The starting design is a 121-residue nanobody, and its target is an FHA domain-containing protein from Microcoleaceae, possibly just one domain of it. The model cannot place this nanobody on the target with any confidence, so we begin without a known interface. Every structure and binding outcome here is computed, and nothing is measured.

Target sequence: MSSGFGSDPIFQARLTPDNAKLLVRNSSSANQKFPLSQIRAIIGRSDAPMSIADIDLTECKIDNKSAISRRHAVIEWVEGKLQIIDLDSTNGTFVNGKQLLTTAPRQPSSPEILKSGDIIKLGNIELEVIADG

Starting nanobody: QVQLVESGGGLVQAGGSLRLSCAASGFDTKFAYVHWYRQAPGKEREWVAAIILQNGKTHYADSVKGRFTISRDNAKNTVYLQMNSLKPEDTAVYYCNVEDFANVPFIPEYWGQGTQVTVSS

A model of the two together, with the target as the first chain:
Amino acid sequence: MSSGFGSDPIFQARLTPDNAKLLVRNSSSANQKFPLSQIRAIIGRSDAPMSIADIDLTECKIDNKSAISRRHAVIEWVEGKLQIIDLDSTNGTFVNGKQLLTTAPRQPSSPEILKSGDIIKLGNIELEVIADG
Amino acid sequence: QVQLVESGGGLVQAGGSLRLSCAASGFDTKFAYVHWYRQAPGKEREWVAAIILQNGKTHYADSVKGRFTISRDNAKNTVYLQMNSLKPEDTAVYYCNVEDFANVPFIPEYWGQGTQVTVSS
């Protein structure tokens, strides 16, 4: 340990509304970035007037197919923390491979706190939480 | 009580302009998605435009893009529809509609009574 503390991997930027983004990792829209600057954002597939998503994954397709619900998840800032809630989506929401679950069918999940580097999977679409100034 | 009150309709010549208002009361509008719909006699109700009040993002039906502009005044809890280059086919009753996303997945929907727009040749 020659450099003391301050080594690169342990001093990542904190997530704030000004720097937090979702980076699309796969699909036809890979490398697209969505800012997380809103207090609350609906993630899903837009189908106006039936649904309008703030984070619109309509164009994110694998093999020309979408597994994203119209109102799939909500992502929000609560007391300075970024969190995600599954809105009883058809194909589920996963954070780092762990499915967000409810205590009852057809209910939203409990909130899951997100950190930089977390991988969110909505159906078949993978998004990375990044701090991108 | 939730109320949506449209105003600003009337008779106008083709090529003219009108500005519709939708005044909202009785709920917190911060997370509201506000839509305009219209219905001409004998036709199905048609979606026209939307604005997300949290961020101001707007969406338009193809038939009105470039001619209509939806906007907001959050201080007055009012949404506007500026209608320019009006055509006789824009003749309809225009309705304000709100989807309230404050308590997802419960998303209550509210409708106004409508305001008549008539565009003469």

Residues are numbered sequentially along each chain, without an antibody numbering scheme. Each round mutates the reference, meaning the best design so far, and is compared with it.

## Round 1: Y33N

Y33N replaces an aromatic residue in the binder's CDR1, whose partners are unknown, with a small amide. Predicted binding is reduced. The mutant has no reliable placement either, so contacts cannot explain the loss, and the reference stays.

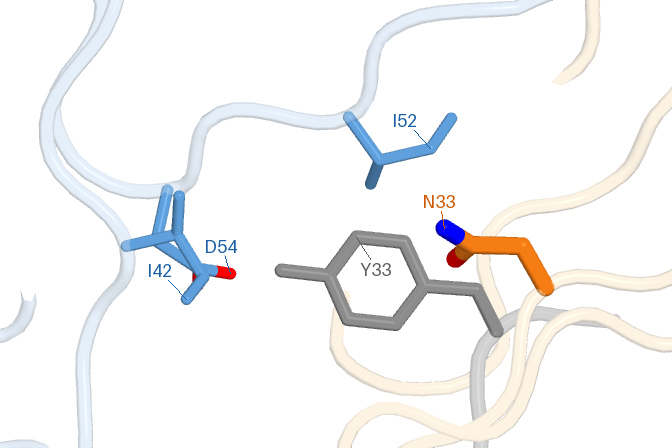
Y33N is shown near target I42, I52 and D54, with the old side chain gray, the new one orange and the target's residues blue. Dashes in these pictures mark polar contacts in a single prediction; the text follows the consensus of the predictions, so the two can differ.

## Round 2: K57R and E99L

K57R keeps a positive charge in CDR2, while E99L trades a negative charge in CDR3 for a hydrophobic group. Neither original residue has defined contacts. The modelled interaction gets weaker. With the pose still uncertain, we cannot assign the loss to either mutation, and neither is kept.

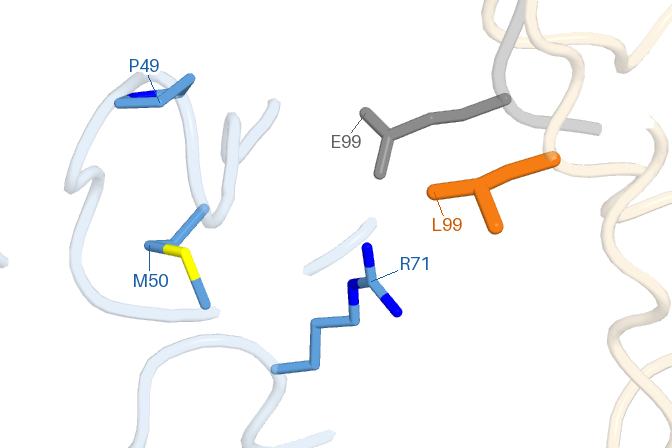
E99L is shown with target P49, M50 and R71.

## Round 3: Q54M

Q54M swaps a CDR2 amide with no established partner for a nonpolar chain of similar length. The result is a predicted loss. Methionine gives up glutamine's hydrogen-bonding groups, but no dependable pose shows whether that is the cause.

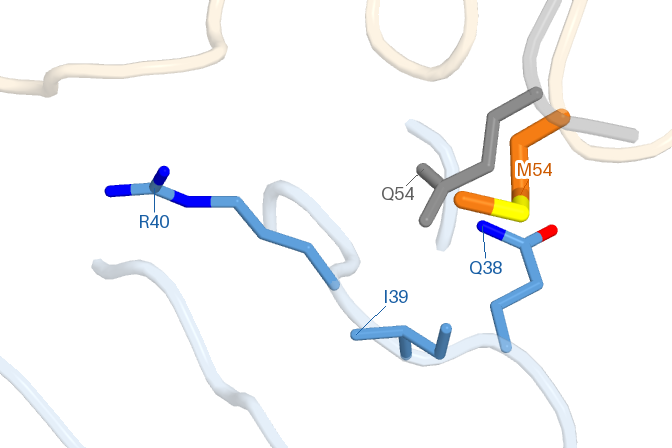
Q54M is shown with target Q38, I39 and R40.

## Round 4: F31P

F31P puts proline in place of a CDR1 phenylalanine whose contacts are unknown. Predicted binding is reduced. Losing the aromatic ring or constraining the backbone might be responsible, though the placement remains too uncertain to tell.

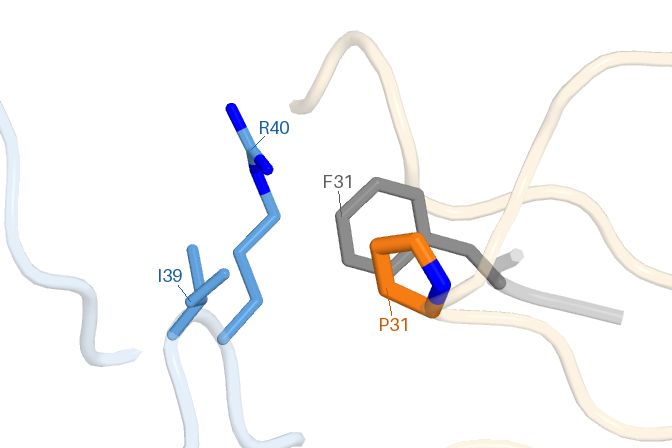
F31P is shown with target I39 and R40.

## Round 5: N55Q

N55Q lengthens a CDR2 amide, again without known partners, by one carbon. The modelled interaction weakens. No convincing pose emerges to explain this, and the starting design remains the reference.

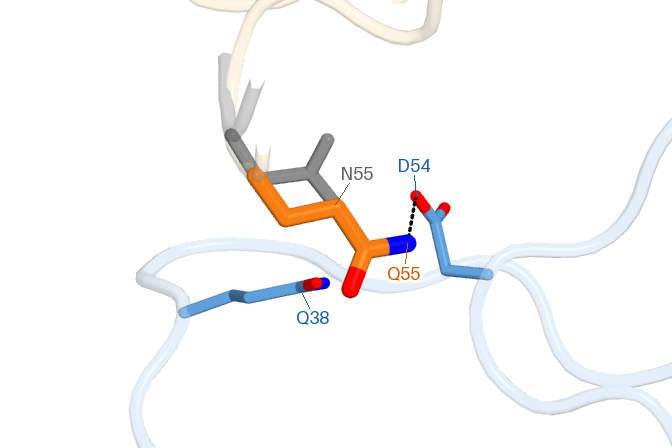
N55Q is shown with target Q38 and D54.

## Round 6: Y33F

Y33F removes only the hydroxyl from the CDR1 tyrosine, whose contacts are still undefined. Predicted binding is essentially unchanged, and the mutation is not adopted. Comparison with Y33N suggests that the ring matters more than the hydroxyl here, a tentative inference since neither mutant docks reliably.

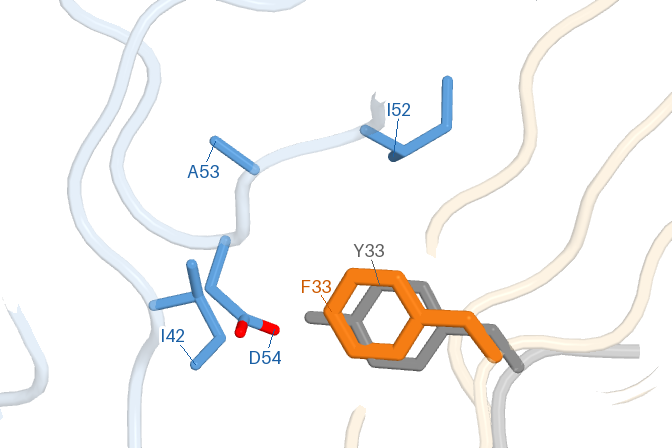
Y33F is shown with target I42, I52, A53 and D54.

## Round 7: F31Y and Y33F

Together, F31Y and Y33F move a hydroxyl from one CDR1 ring to another, neither with a known partner. This brings a predicted loss, and the pose stays unresolved. Since Y33F alone is neutral, the likely cause is F31Y or the combination.

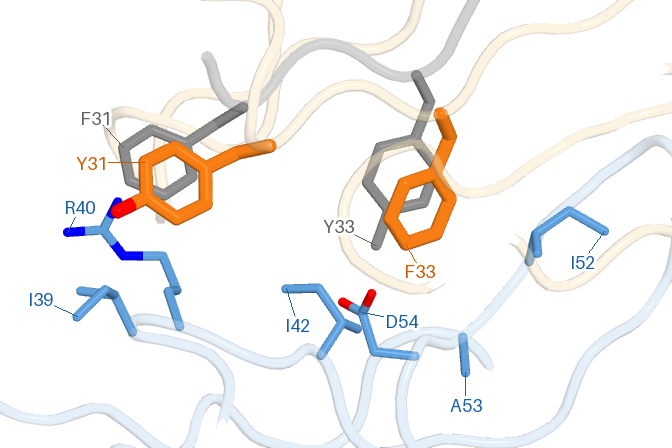
F31Y and Y33F are shown with target I39, R40, I42, I52, A53 and D54.

## Round 8: Y33F and N55G

Y33F now accompanies N55G, which removes a CDR2 side chain. Both original residues lack defined contacts. Predicted binding is reduced, so the reference stands. The neutral result for Y33F alone points toward N55G, but there is no trustworthy placement to supply a mechanism.

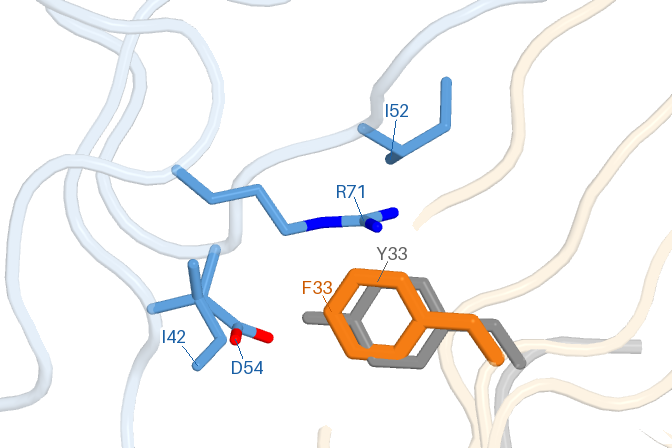
Y33F is shown with target I42, I52, D54 and R71.

## Round 9: I52T and P105Y

I52T makes a CDR2 side chain smaller and more polar, and P105Y exchanges a CDR3 proline for tyrosine. Neither original residue has an established partner. The result is a large predicted gain, and this design becomes the reference.

A pose now emerges. Binder Y105 rests against target P108 and hydrogen-bonds to the backbone of S109 in the same loop, while binder T52 only grazes target I52 and D54. Tyrosine plausibly suits this loop because it offers both a flat face for proline and a polar tip. Removing the binder's proline may also free CDR3 to change shape. Still, the two mutations share the credit.

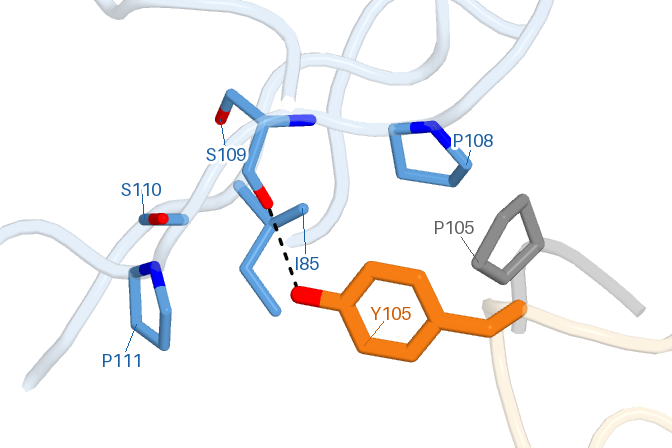
P105Y is shown with target I85, P108, S109, S110 and P111, with the old binder laid onto the new pose.

## Round 10: F101W

F101W enlarges a CDR3 ring. In the reference, binder F101 lies against target I42 and makes a backbone hydrogen bond to target R40. Predicted binding is greatly improved, and the mutant becomes the reference.

W101 keeps both interactions and also reaches target R71, V74 and L87, although binder V104 loses contact with target R40. The larger indole probably covers this mostly hydrophobic patch more completely, and arginine is also a favorable neighbor for an aromatic face. As a lone mutation, F101W earns the credit.

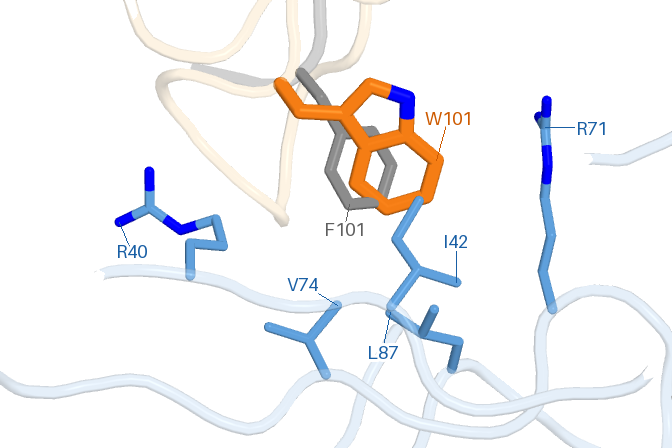
F101W is shown with target R40, I42, R71, V74 and L87.

## Round 11: T52R and Y105R

T52R and Y105R add two positive charges. Binder T52 only brushes target I52 and D54, whereas Y105 now contacts target I85 and P108 and hydrogen-bonds to the S109 backbone. The modelled interaction gets much weaker, and both mutations are discarded.

Binder R52 gains a salt bridge with target D54 and a hydrogen bond to the R40 backbone. Binder R105 bonds to the backbone of target P108 and S109 and still touches P108, but loses I85. Binder Y33 shifts its packing from target D54 to I52. The new polar bonds may not repay the lost packing and the cost of drawing two charges out of water.

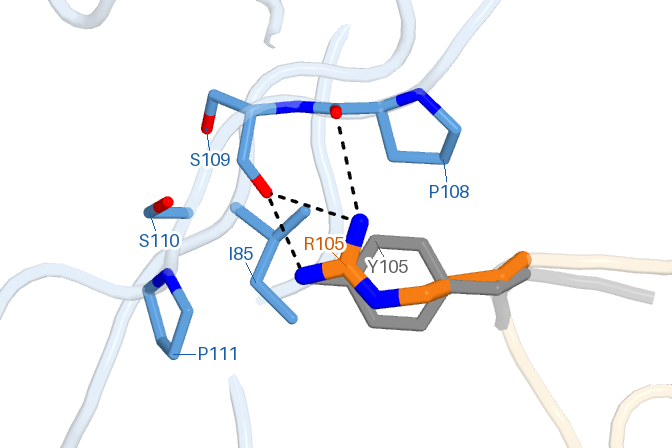
Y105R is shown with target I85, P108, S109, S110 and P111.

## Round 12: G56L and V104I

G56L adds a side chain at a CDR2 position without lasting target contact. V104I enlarges a CDR3 residue that sits against target V74 and I85. A large predicted loss follows.

Binder L56 meets target Q38, and I104 keeps I85 but exchanges V74 for R40. Binder Y33 and T52 gain contact with target I52, and T52 bonds to target D54. However, binder F31 leaves target R40, and N55 loses its hydrogen bond to target Q38. The added bulk may shift the whole interface, though either mutation could be responsible.

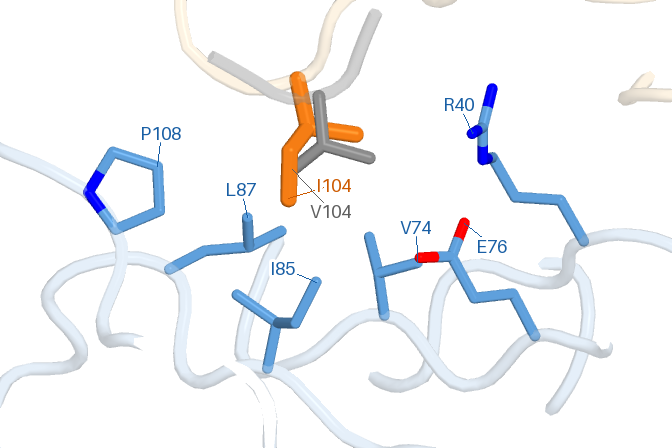
V104I is shown with target R40, V74, E76, I85, L87 and P108.

## Round 13: G56L

G56L is now tested alone, replacing a glycine with no steady partner on the target. Predicted binding is reduced, though less than in round 12, which suggests that V104I adds to that loss.

Leucine finds no steady partner either. Binder T52 and L53 gain contacts, but binder Q54 loses its packing with target Q38 and its bond to the R40 backbone. Glycine may allow a CDR2 shape that leucine disfavors, so a residue can matter without touching the target.

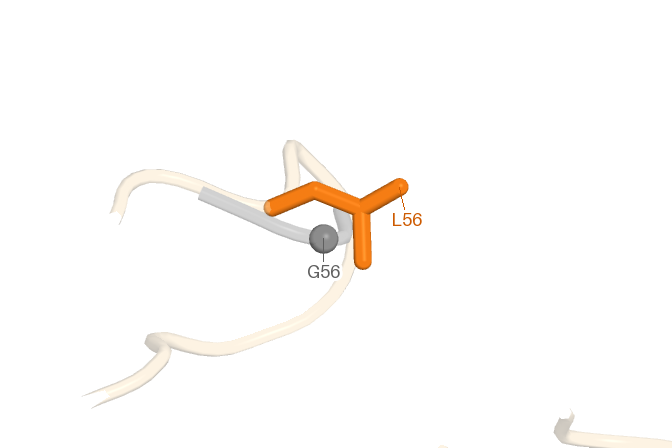
G56L is shown with no target residue close enough to be drawn.

## Round 14: V104I and Y105A

V104I and Y105A alter neighboring CDR3 residues. V104 contacts target V74 and I85, and Y105 engages target I85, P108 and the S109 backbone. The modelled interaction gets weaker, so the reference stays.

I104 touches target R40, I85, L87 and P108 but misses V74. A105 retains only P108. Isoleucine may occupy some of the space that tyrosine vacates, but it cannot replace the hydrogen bond.

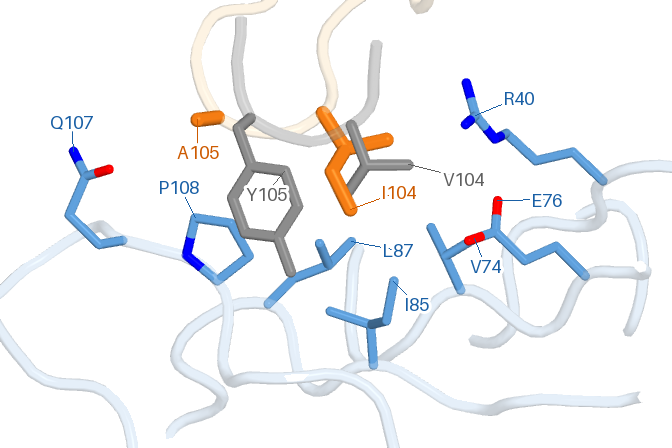
V104I and Y105A are shown with target R40, V74, E76, I85, L87, Q107 and P108.

## Round 15: Q54G and V104I

Q54G removes a CDR2 side chain, and V104I again enlarges the valine beside target V74 and I85. Binder Q54 lies against target Q38 and hydrogen-bonds to the backbone of I39 and R40. Predicted binding is sharply reduced.

G54 holds no lasting contact, and I104 touches target R40, I85 and P108, again losing V74. Binder Y33 moves from packing with target D54 toward I52, and T52 bonds to target D54. The links from binder F31 to target R40 and from binder N55 to target Q38 disappear. Losing the glutamine probably loosens this edge of the interface, although V104I may contribute.

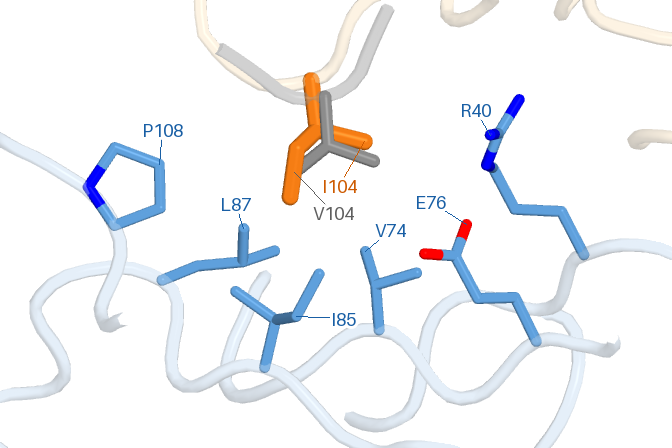
V104I is shown with target R40, V74, E76, I85, L87 and P108.

## Round 16: Q54G and K57Q

Q54G is paired with K57Q, which removes a CDR2 charge. Binder Q54 engages target Q38, I39 and R40, while K57 only skims target A53 and D54. The pair gives a large predicted loss and is not kept.

G54 merely grazes target Q38. Binder Q57, Y33 and T52 gain hydrogen bonds to the loop carrying target I52 and D54, yet binder F31 again leaves target R40, and Y33 loses its packing with target D54. Both Q54G designs fare poorly, which suggests that the glutamine is an anchor, though this mutation is never isolated.

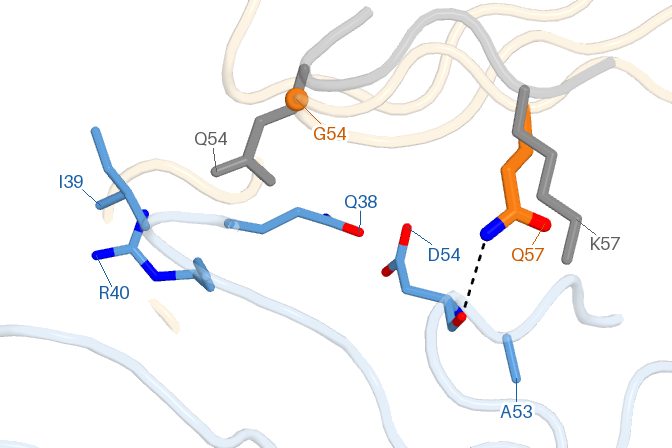
Q54G and K57Q are shown with target Q38, I39, R40, A53 and D54.

## What the predictions favor

The best design comes from round 10 and carries I52T, F101W and P105Y. Its predicted binding is greatly improved over the start, and its modelled interface is moderately confident.

Final nanobody: QVQLVESGGGLVQAGGSLRLSCAASGFDTKFAYVHWYRQAPGKEREWVAAITLQNGKTHYADSVKGRFTISRDNAKNTVYLQMNSLKPEDTAVYYCNVEDWANVYFIPEYWGQGTQVTVSS

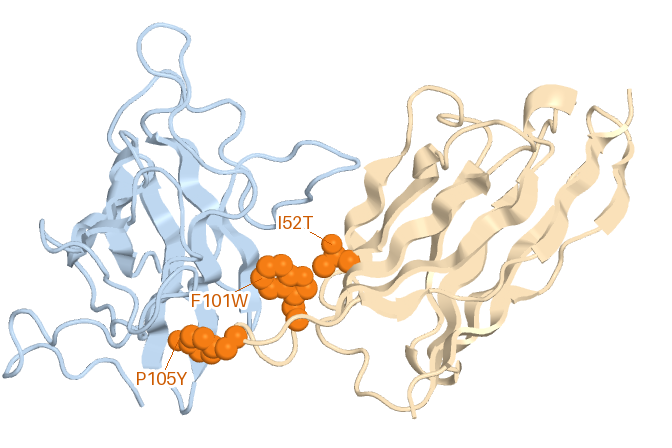
The whole final complex is shown with the target pale blue, the binder pale orange and the side chains that differ from the start as orange spheres.

The predictions favor a CDR3 that covers the target's hydrophobic strand residues. The clearest preference is tryptophan at binder position 101, against target I42, R71, V74 and L87. A compact valine at 104 fits target V74 and I85, and tyrosine at 105 combines packing against target I85 and P108 with a bond to the S109 backbone. The binder's backbone at 101 and 102 bonds to target R40, and binder E99 forms a salt bridge with target R71.

Around this core, the model favors amides at binder 54 and 55 for hydrogen bonds to the target's Q38–R40 stretch, with threonine at 52 and glycine at 56 nearby. Aromatic residues complete the interface: binder F31 meets target I39 and R40, Y33 meets target I42 and D54, H59 meets target I52, and framework W47 meets target A48 and P49.

The predictions argue against leucine at binder 56 and, from combined mutations only, against glycine at 54, isoleucine at 104, alanine at 105 and the arginine pair at 52 and 105. Extra hydrogen bonds to target D54 repeatedly accompany predicted losses, so preserving the existing contacts appears to matter more than adding new ones there.